Nanobody mutations against a cupin domain-containing protein from Microbispora

The binder covers a mostly nonpolar surface of the target, built from strand and loop residues with one helical edge, and dotted with a few polar groups. The target is a cupin domain-containing protein from Microbispora, possibly one domain of a longer chain; cupins are named for their barrel-like fold of β-strands. The binder is a nanobody, a single antibody domain that reaches its target mainly through three loops, CDR1, CDR2 and CDR3. Every structure described here, and every gain, loss or lack of change, is a computed estimate and not a laboratory measurement.

Target sequence: MTANAPTLTRTRLADIAHALATSPDEWIQRVRLSTDGRWYERLHSDDDHEIWLISWLPGQSTGFHDHGGSRGAFAVALGTLREHDVTVERDLHAGDAREFGPDYVHEVRNVSTAPAVSVHVYSPPLSTMSRYDLTDGRLTKVAEEGAEQW

Starting nanobody sequence: QVQLQESGGGLVQAGGSLRLSCAASGQISGVFLFGWFRQAPGKEREFVALIDLVEGDTYYADSVQGRFTISRDNAETTVYLQMNSLKPEDTAVYYCAALGVVVTGEVELRYYWGQGTQVTVSS

This is the structural model for those sequences.
Amino acid sequence: MTANAPTLTRTRLADIAHALATSPDEWIQRVRLSTDGRWYERLHSDDDHEIWLISWLPGQSTGFHDHGGSRGAFAVALGTLREHDVTVERDLHAGDAREFGPDYVHEVRNVSTAPAVSVHVYSPPLSTMSRYDLTDGRLTKVAEEGAEQW
Amino acid sequence: QVQLQESGGGLVQAGGSLRLSCAASGQISGVFLFGWFRQAPGKEREFVALIDLVEGDTYYADSVQGRFTISRDNAETTVYLQMNSLKPEDTAVYYCAALGVVVTGEVELRYYWGQGTQVTVSS
């Protein structure tokens, strides 16, 4: 039995994301922007979790995706992001956090007129990510990415 | 270019209050974030407070939560830091900061810093 596989709880992941998001010293001078899609940078990686910093110009989104079996959380550090799962959407403001289980599929998008920044935490670290189209309430897998592509 | 000018620093006894001001001028249309940072002698610059200009959300370092309030005057491009219940450990140079989006062929975040204003809290 391996003791390392999902050793961090969803609550702990959300706490990590929230703590970093509410500590601008940890991200304000690191964050960048990209017009070729969201800018992202891995802040931390070890055997039980990894942490990403992501910026979002207005309109940038993830598309619908999963997390390859990892649990996750994210917190908004700056601005507003809209999260859409299969059935619900919600707006998340600076200081808000979400946590989710290993099978969760969602899309995140910056629907505002200014840049946004978020902190994302996964346990175990991401290994794969599938992408989906959502049509008439149905998800259809359309691609799969491995960690080497990030 | 954005210029930031701090004022309001000085010497105050522990338990007292000060109000810092930061006037922004120049090409400020792309600025979406103002904040205050501070640097004590021999220490790294640290976050104090932040205000989001699009939604008005505010953030504070744990060490100042409940004692400091960041605000702005929408009639002018001035940001304030009200500092109450001051402690000797609040002694530092306080810097106003702004973050803006600049397009010069590529999009980038541009950081602007004021020159700083000294706050000294005597015990």

Residues are numbered by simple position along each chain, not by an antibody numbering scheme. In the starting model, F32 and L33 in CDR1 rest on the target's L78, and F32 also reaches A114 and P115. In CDR2, L50 lies against P24, V54 against A114 and Y59 against A94, while E55 hydrogen-bonds to T80. CDR3 supplies V101, V107, L109 and Y111, which run along the target's loop from V31 to T35, with V101 also meeting P115 and Y111 reaching I28 and Q29. Two framework residues help: F37 contacts I28, and F47 contacts P24 while its backbone hydrogen-bonds to D25. Both chains have a leucine at position 33, so the owner is always stated.

Each mutant below is compared with the parent sequence, meaning the best design at that point.

1. The first mutant carries E55K in CDR2. In the parent sequence, E55 hydrogen-bonds to the target's T80. The mutation swaps a negative side chain for a longer, positive one. Predicted binding is reduced, and the parent sequence stays in place. In the model, K55 gives up T80 and hydrogen-bonds to the target's H93 instead. A likely reason is that a positive lysine is a poor partner for a histidine, which can itself carry some positive charge.

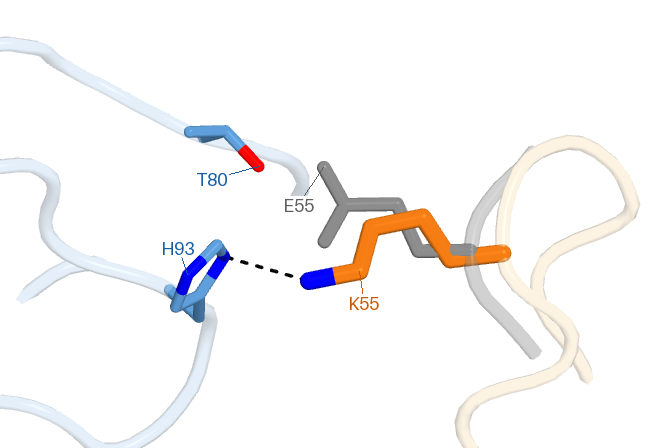
Close-up of E55K, with the old side chain in gray, the new one in orange and the target's T80 and H93 in blue. Throughout, dashed lines are the polar contacts of just the one model drawn; the text follows the consensus of the predictions, so the two can differ.

2. Two CDR3 mutations come together here, L99Q and V107P. In the parent sequence, L99 makes only marginal contact with the target's I28, while V107 lies against the target's L33, S34 and T35. The modelled interaction gets much weaker, and neither mutation is kept. The prediction no longer places the loop reliably, so there are no new contacts to read. Proline restricts the backbone and glutamine adds polarity beside an isoleucine; either could plausibly hurt, and the pair does not show which one does.

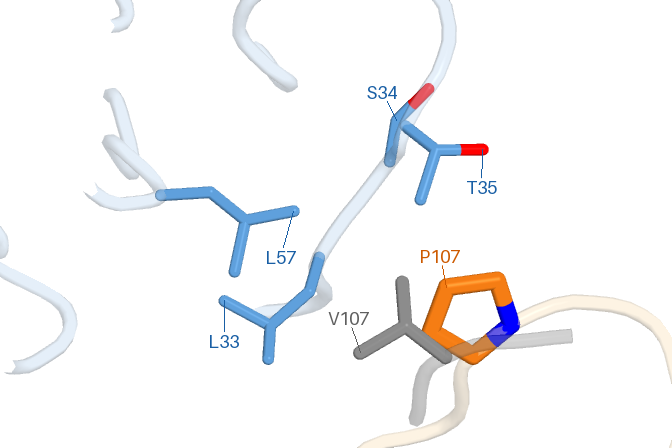
Close-up of V107P, showing the target's L33, S34, T35 and L57.

3. The next mutant tests L109N, also in CDR3. L109 sits against the target's V31, R32 and L33, two of them greasy side chains. Asparagine is shorter and polar. The mutation is predicted to be strongly harmful, and L109 remains. The model cannot settle on a binding arrangement for this mutant. The probable cause is the loss of nonpolar contact with V31 and L33, which asparagine cannot replace.

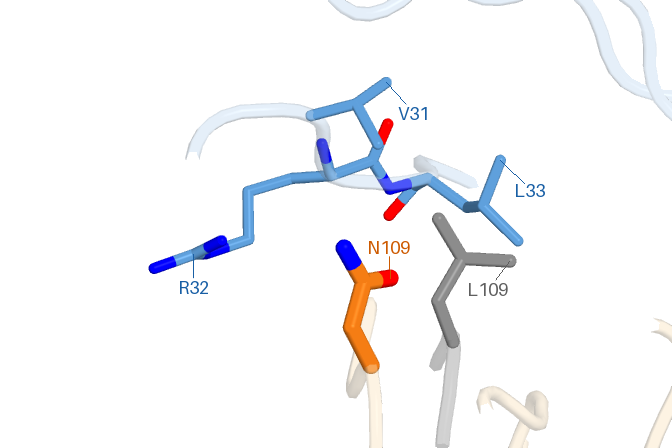
Close-up of L109N, showing the target's V31, R32 and L33.

4. E108F changes the neighboring CDR3 position. E108 grazes the target's L33 and does little else at the interface. Phenylalanine replaces its negative charge with a large aromatic ring. By the model, this mutant is far less likely to bind, and E108 is retained. Once again no dependable placement emerges. The contacts do not explain the result: a ring next to a leucine looks reasonable on paper, so the cause stays open.

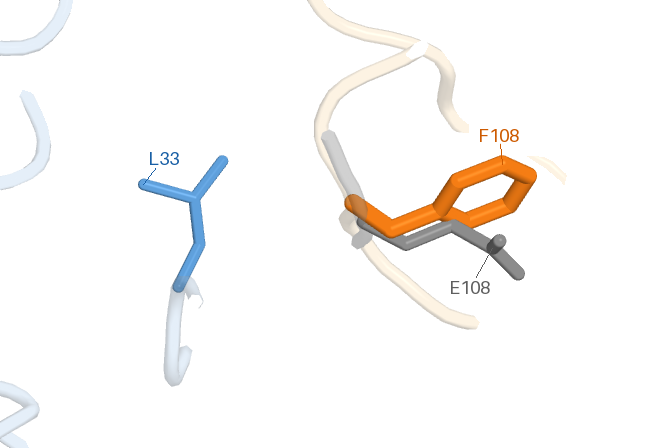
Close-up of E108F, showing the target's L33.

5. This mutant combines two CDR2 mutations, E55N and Y59R. E55 hydrogen-bonds to the target's T80, and Y59 lies against A94. One mutation removes a negative charge, while the other trades an aromatic ring for a long, positive side chain. Predicted binding is improved, and both mutations are carried forward into a new parent sequence. N55 keeps the hydrogen bond to T80, and R59 moves its contact to T22, while L109 loses its touch on R32. Asparagine can apparently do the glutamate's job without its charge, but the gain belongs to the pair and cannot be divided between them.

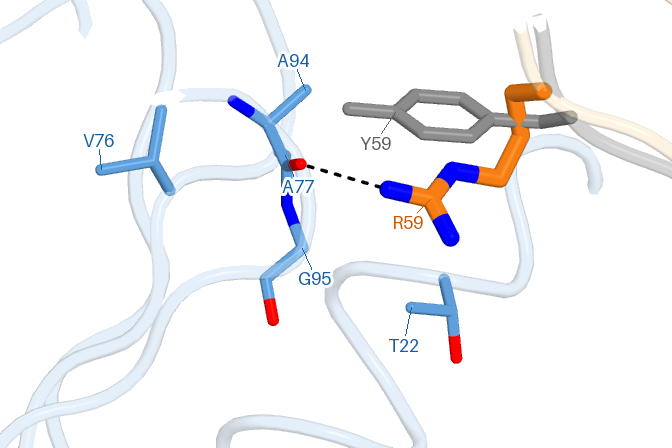
Close-up of Y59R, showing the target's T22, V76, A77, A94 and G95.

6. R59K revisits one of those positions alone. In the current parent sequence, R59 rests on the target's T22. Lysine keeps the positive charge but ends in a smaller group. The mutation is expected to reduce affinity sharply, and R59 stays. The contact with T22 is no longer modelled with any confidence. Since the charge is unchanged, positive charge alone does not seem to be enough here; the larger end group of arginine may matter.

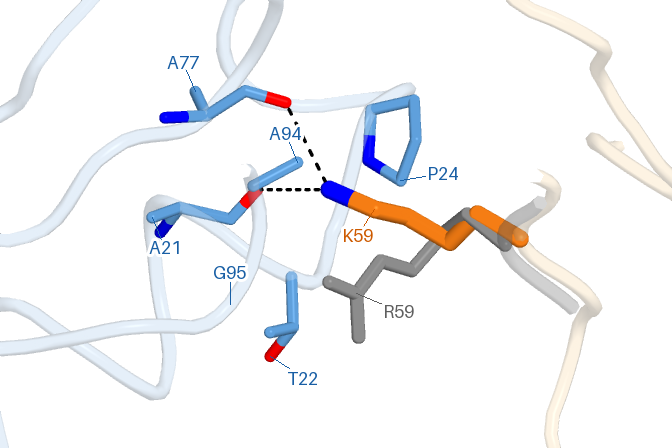
Close-up of R59K, showing the target's A21, T22, P24, A77, A94 and G95.

7. D57V moves to another CDR2 position, where D57 lies against the target's H93. Valine is of similar size but nonpolar and uncharged. The model rates this mutant less likely to bind, and D57 is kept. V57 still touches H93, and R59 even gains contact with A94, although V107 loses L57. Contact with the histidine therefore survives while the negative charge does not, which suggests that the charge is part of what H93 favors.

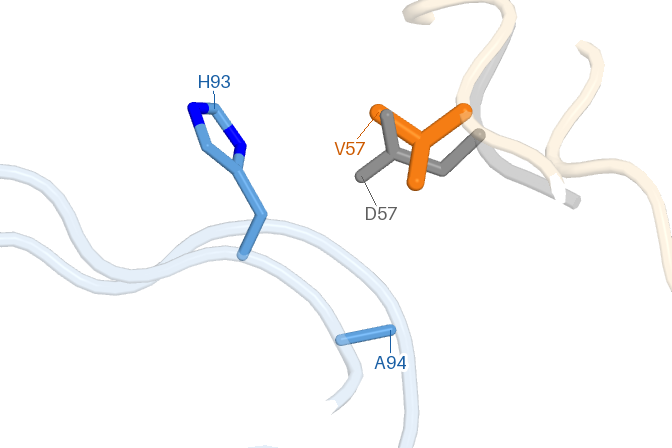
Close-up of D57V, showing the target's H93 and A94.

8. F32V and V54A are made together, in CDR1 and CDR2. F32 covers the target's L78, A114 and P115, and V54 also sits on A114. Both mutations keep the side chain nonpolar but make it smaller. The modelled interaction gets much weaker, and neither mutation is adopted. The prediction offers no trustworthy contacts for either new residue. Lost nonpolar surface over this patch is the likely reason, though the share of each mutation is unknown.

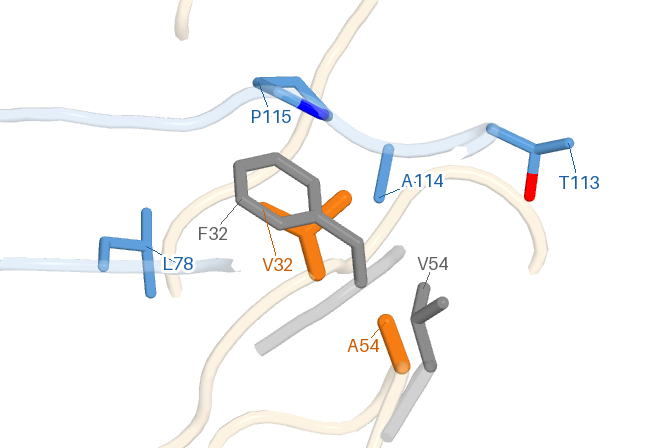
Close-up of F32V and V54A, showing the target's L78, T113, A114 and P115.

9. D57W returns to the aspartate that lies against the target's H93, this time putting a large aromatic ring in its place. A strong drop in affinity is expected, and D57 remains. W57 contacts A94 and no longer H93. Tryptophan lacks the negative charge, as valine does, and its bulk may also crowd the site.

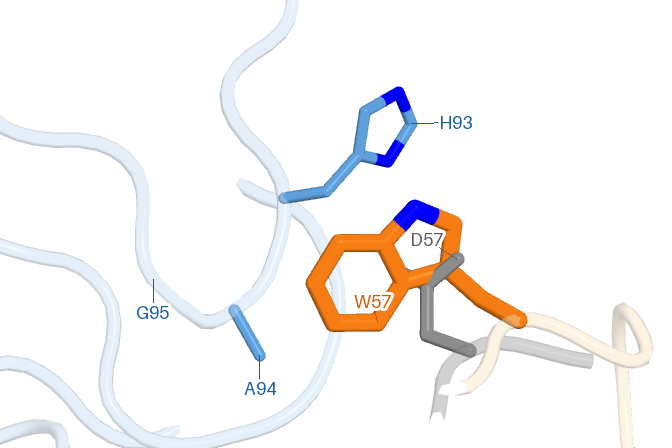
Close-up of D57W, showing the target's H93, A94 and G95.

10. L50R places a long, positive side chain at a CDR2 position where L50 just brushes the target's P24. Predicted binding is greatly reduced, and L50 is kept. No credible position is found for the arginine at the interface. A plausible explanation is that a charged group gains little beside a nonpolar proline and pays a cost for being placed there.

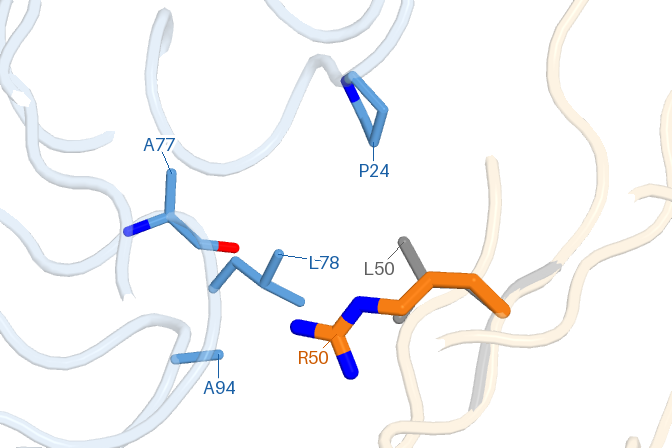
Close-up of L50R, with the mutant laid onto the earlier design's pose, showing the target's P24, A77, L78 and A94.

11. L33D alters the binder's own L33, in CDR1, which rests on the target's L78. Aspartate is smaller and negatively charged. The mutation is predicted to be very harmful, and the leucine stays. The modelled complex loses its reliable arrangement. The simplest inference is that a charged side chain is a poor match for leucine L78, where a nonpolar one fits.

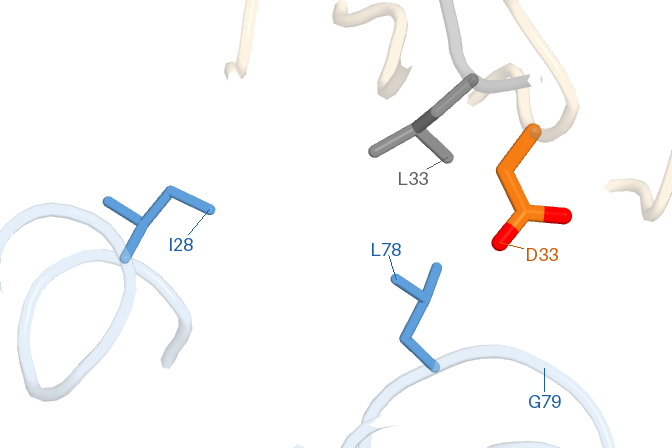
Close-up of L33D in the binder, showing the target's I28, L78 and G79.

12. V101W enlarges a CDR3 residue. In the parent sequence, V101 touches only the target's P115. Tryptophan is also largely nonpolar but far bigger. The mutation is expected to enhance affinity, and W101 joins the parent sequence. It now reaches the target's L33, L57, P58 and P115. Elsewhere, D57 gains a hydrogen bond to H93, V107 gains S34 and L109 regains R32, while V54 lets go of A114. The broader nonpolar contact of the ring is the likely source of the gain.

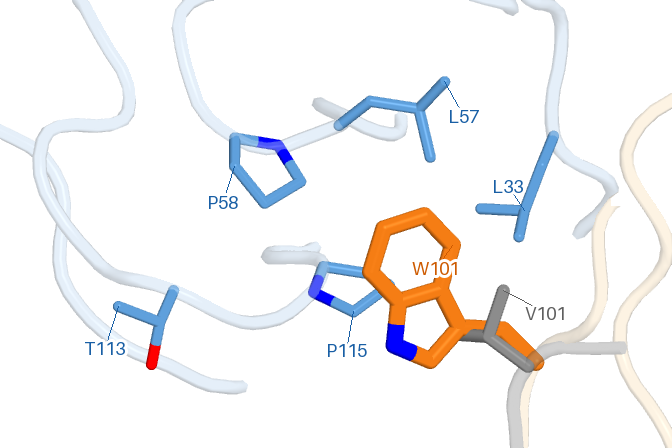
Close-up of V101W, showing the target's L33, L57, P58, T113 and P115.

13. Y111H is the next mutation, near the end of CDR3. The side chain of Y111 hydrogen-bonds to the backbone of the target's I28, and the residue also lies against I28 and Q29. Histidine is smaller but still aromatic. By the model, this mutant is more likely to bind, and H111 is carried forward. H111 keeps its contact with I28 and Q29 but not the hydrogen bond. L99 gains contact with I28, whereas W101 loses the target's L33 and L109 loses R32. This balance does not clearly account for the improvement.

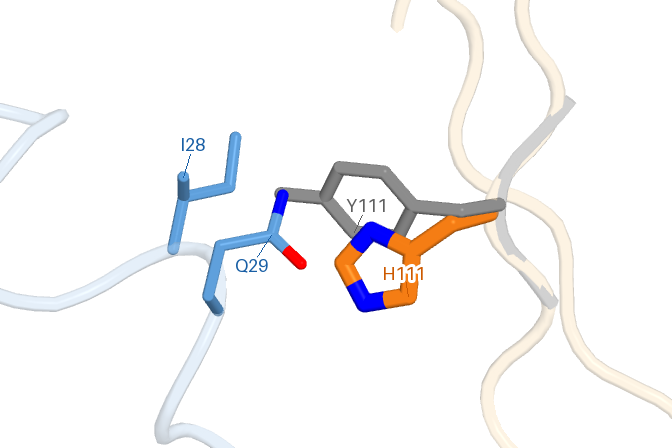
Close-up of Y111H, showing the target's I28 and Q29.

14. D57T tries a small, polar, uncharged side chain where D57 now both hydrogen-bonds to the target's H93 and lies against it. The modelled interaction gets weaker, and D57 holds its place. T57 has only faint contact with H93 and A94, and the hydrogen bond is gone. Threonine is polar, so polarity alone does not appear to replace the negative charge beside the histidine.

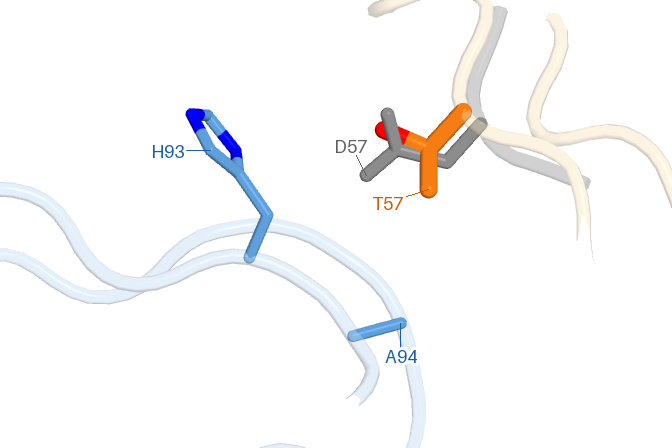
Close-up of D57T, showing the target's H93 and A94.

15. The last mutant joins F32Y in CDR1 with H111V in CDR3. F32 covers the target's L78, A114 and P115, while H111 lies against I28 and Q29. The first mutation adds a hydroxyl group to the ring; the second replaces an aromatic ring with a small nonpolar side chain. Affinity is predicted to fall steeply, and both mutations are dropped. Neither residue keeps a contact that the model supports. The hydroxyl may sit badly on a nonpolar patch, and valine gives up the ring, but the two effects cannot be separated.

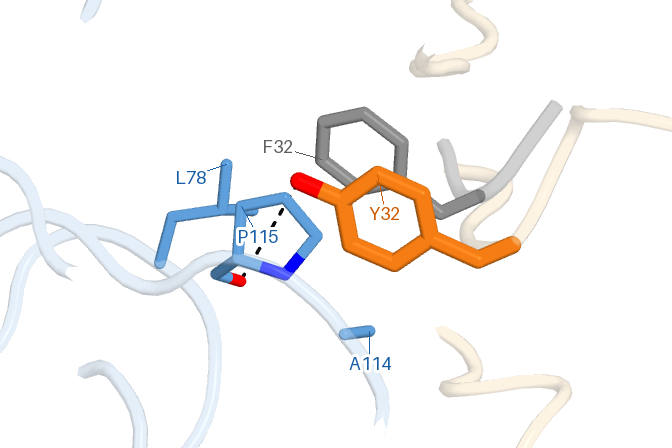
Close-up of F32Y, showing the target's L78, A114 and P115.

The best design overall is therefore the mutant from paragraph 13, which carries E55N, Y59R, V101W and Y111H. Its predicted binding is far better than that of the starting nanobody.

Final nanobody sequence: QVQLQESGGGLVQAGGSLRLSCAASGQISGVFLFGWFRQAPGKEREFVALIDLVNGDTRYADSVQGRFTISRDNAETTVYLQMNSLKPEDTAVYYCAALGWVVTGEVELRHYWGQGTQVTVSS

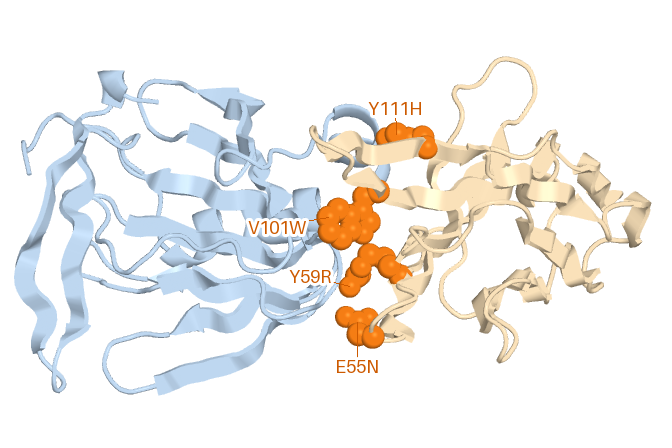
The whole final complex, with the target in pale blue, the binder in pale orange and the side chains that differ from the start as orange spheres.

What the predictions favor on this target is a nonpolar core with a few well-placed polar contacts around it. Over L78, A114 and P115, they favor F32 and the binder's L33. A charge at position 33 is strongly disfavored, and changes at F32 fare badly too, though only in pairs with other mutations. Toward L57, P58 and P115, a large aromatic residue at 101 is preferred to valine. Along the target's loop from V31 to T35, L109 should stay nonpolar. V107 fits there as well, and proline at that position is suspect but was never tested alone. E108 is best left as it is, for reasons the contacts do not reveal.

The polar positions are more particular. D57 faces H93, and valine, tryptophan and threonine all do worse there, so a negative charge is the safest choice. Position 55 needs a partner for T80: asparagine serves in an improved pair, while lysine does not suit it. At 59, near T22, arginine is clearly favored over lysine, so similar charge is no guarantee of a safe swap. By P24, L50 should not become arginine. Beside I28 and Q29, histidine at 111 is preferred to tyrosine, while valine there is doubtful, having been tested only alongside F32Y. The framework residues F37 and F47 also contact the target, but they were never varied, so their importance remains an assumption.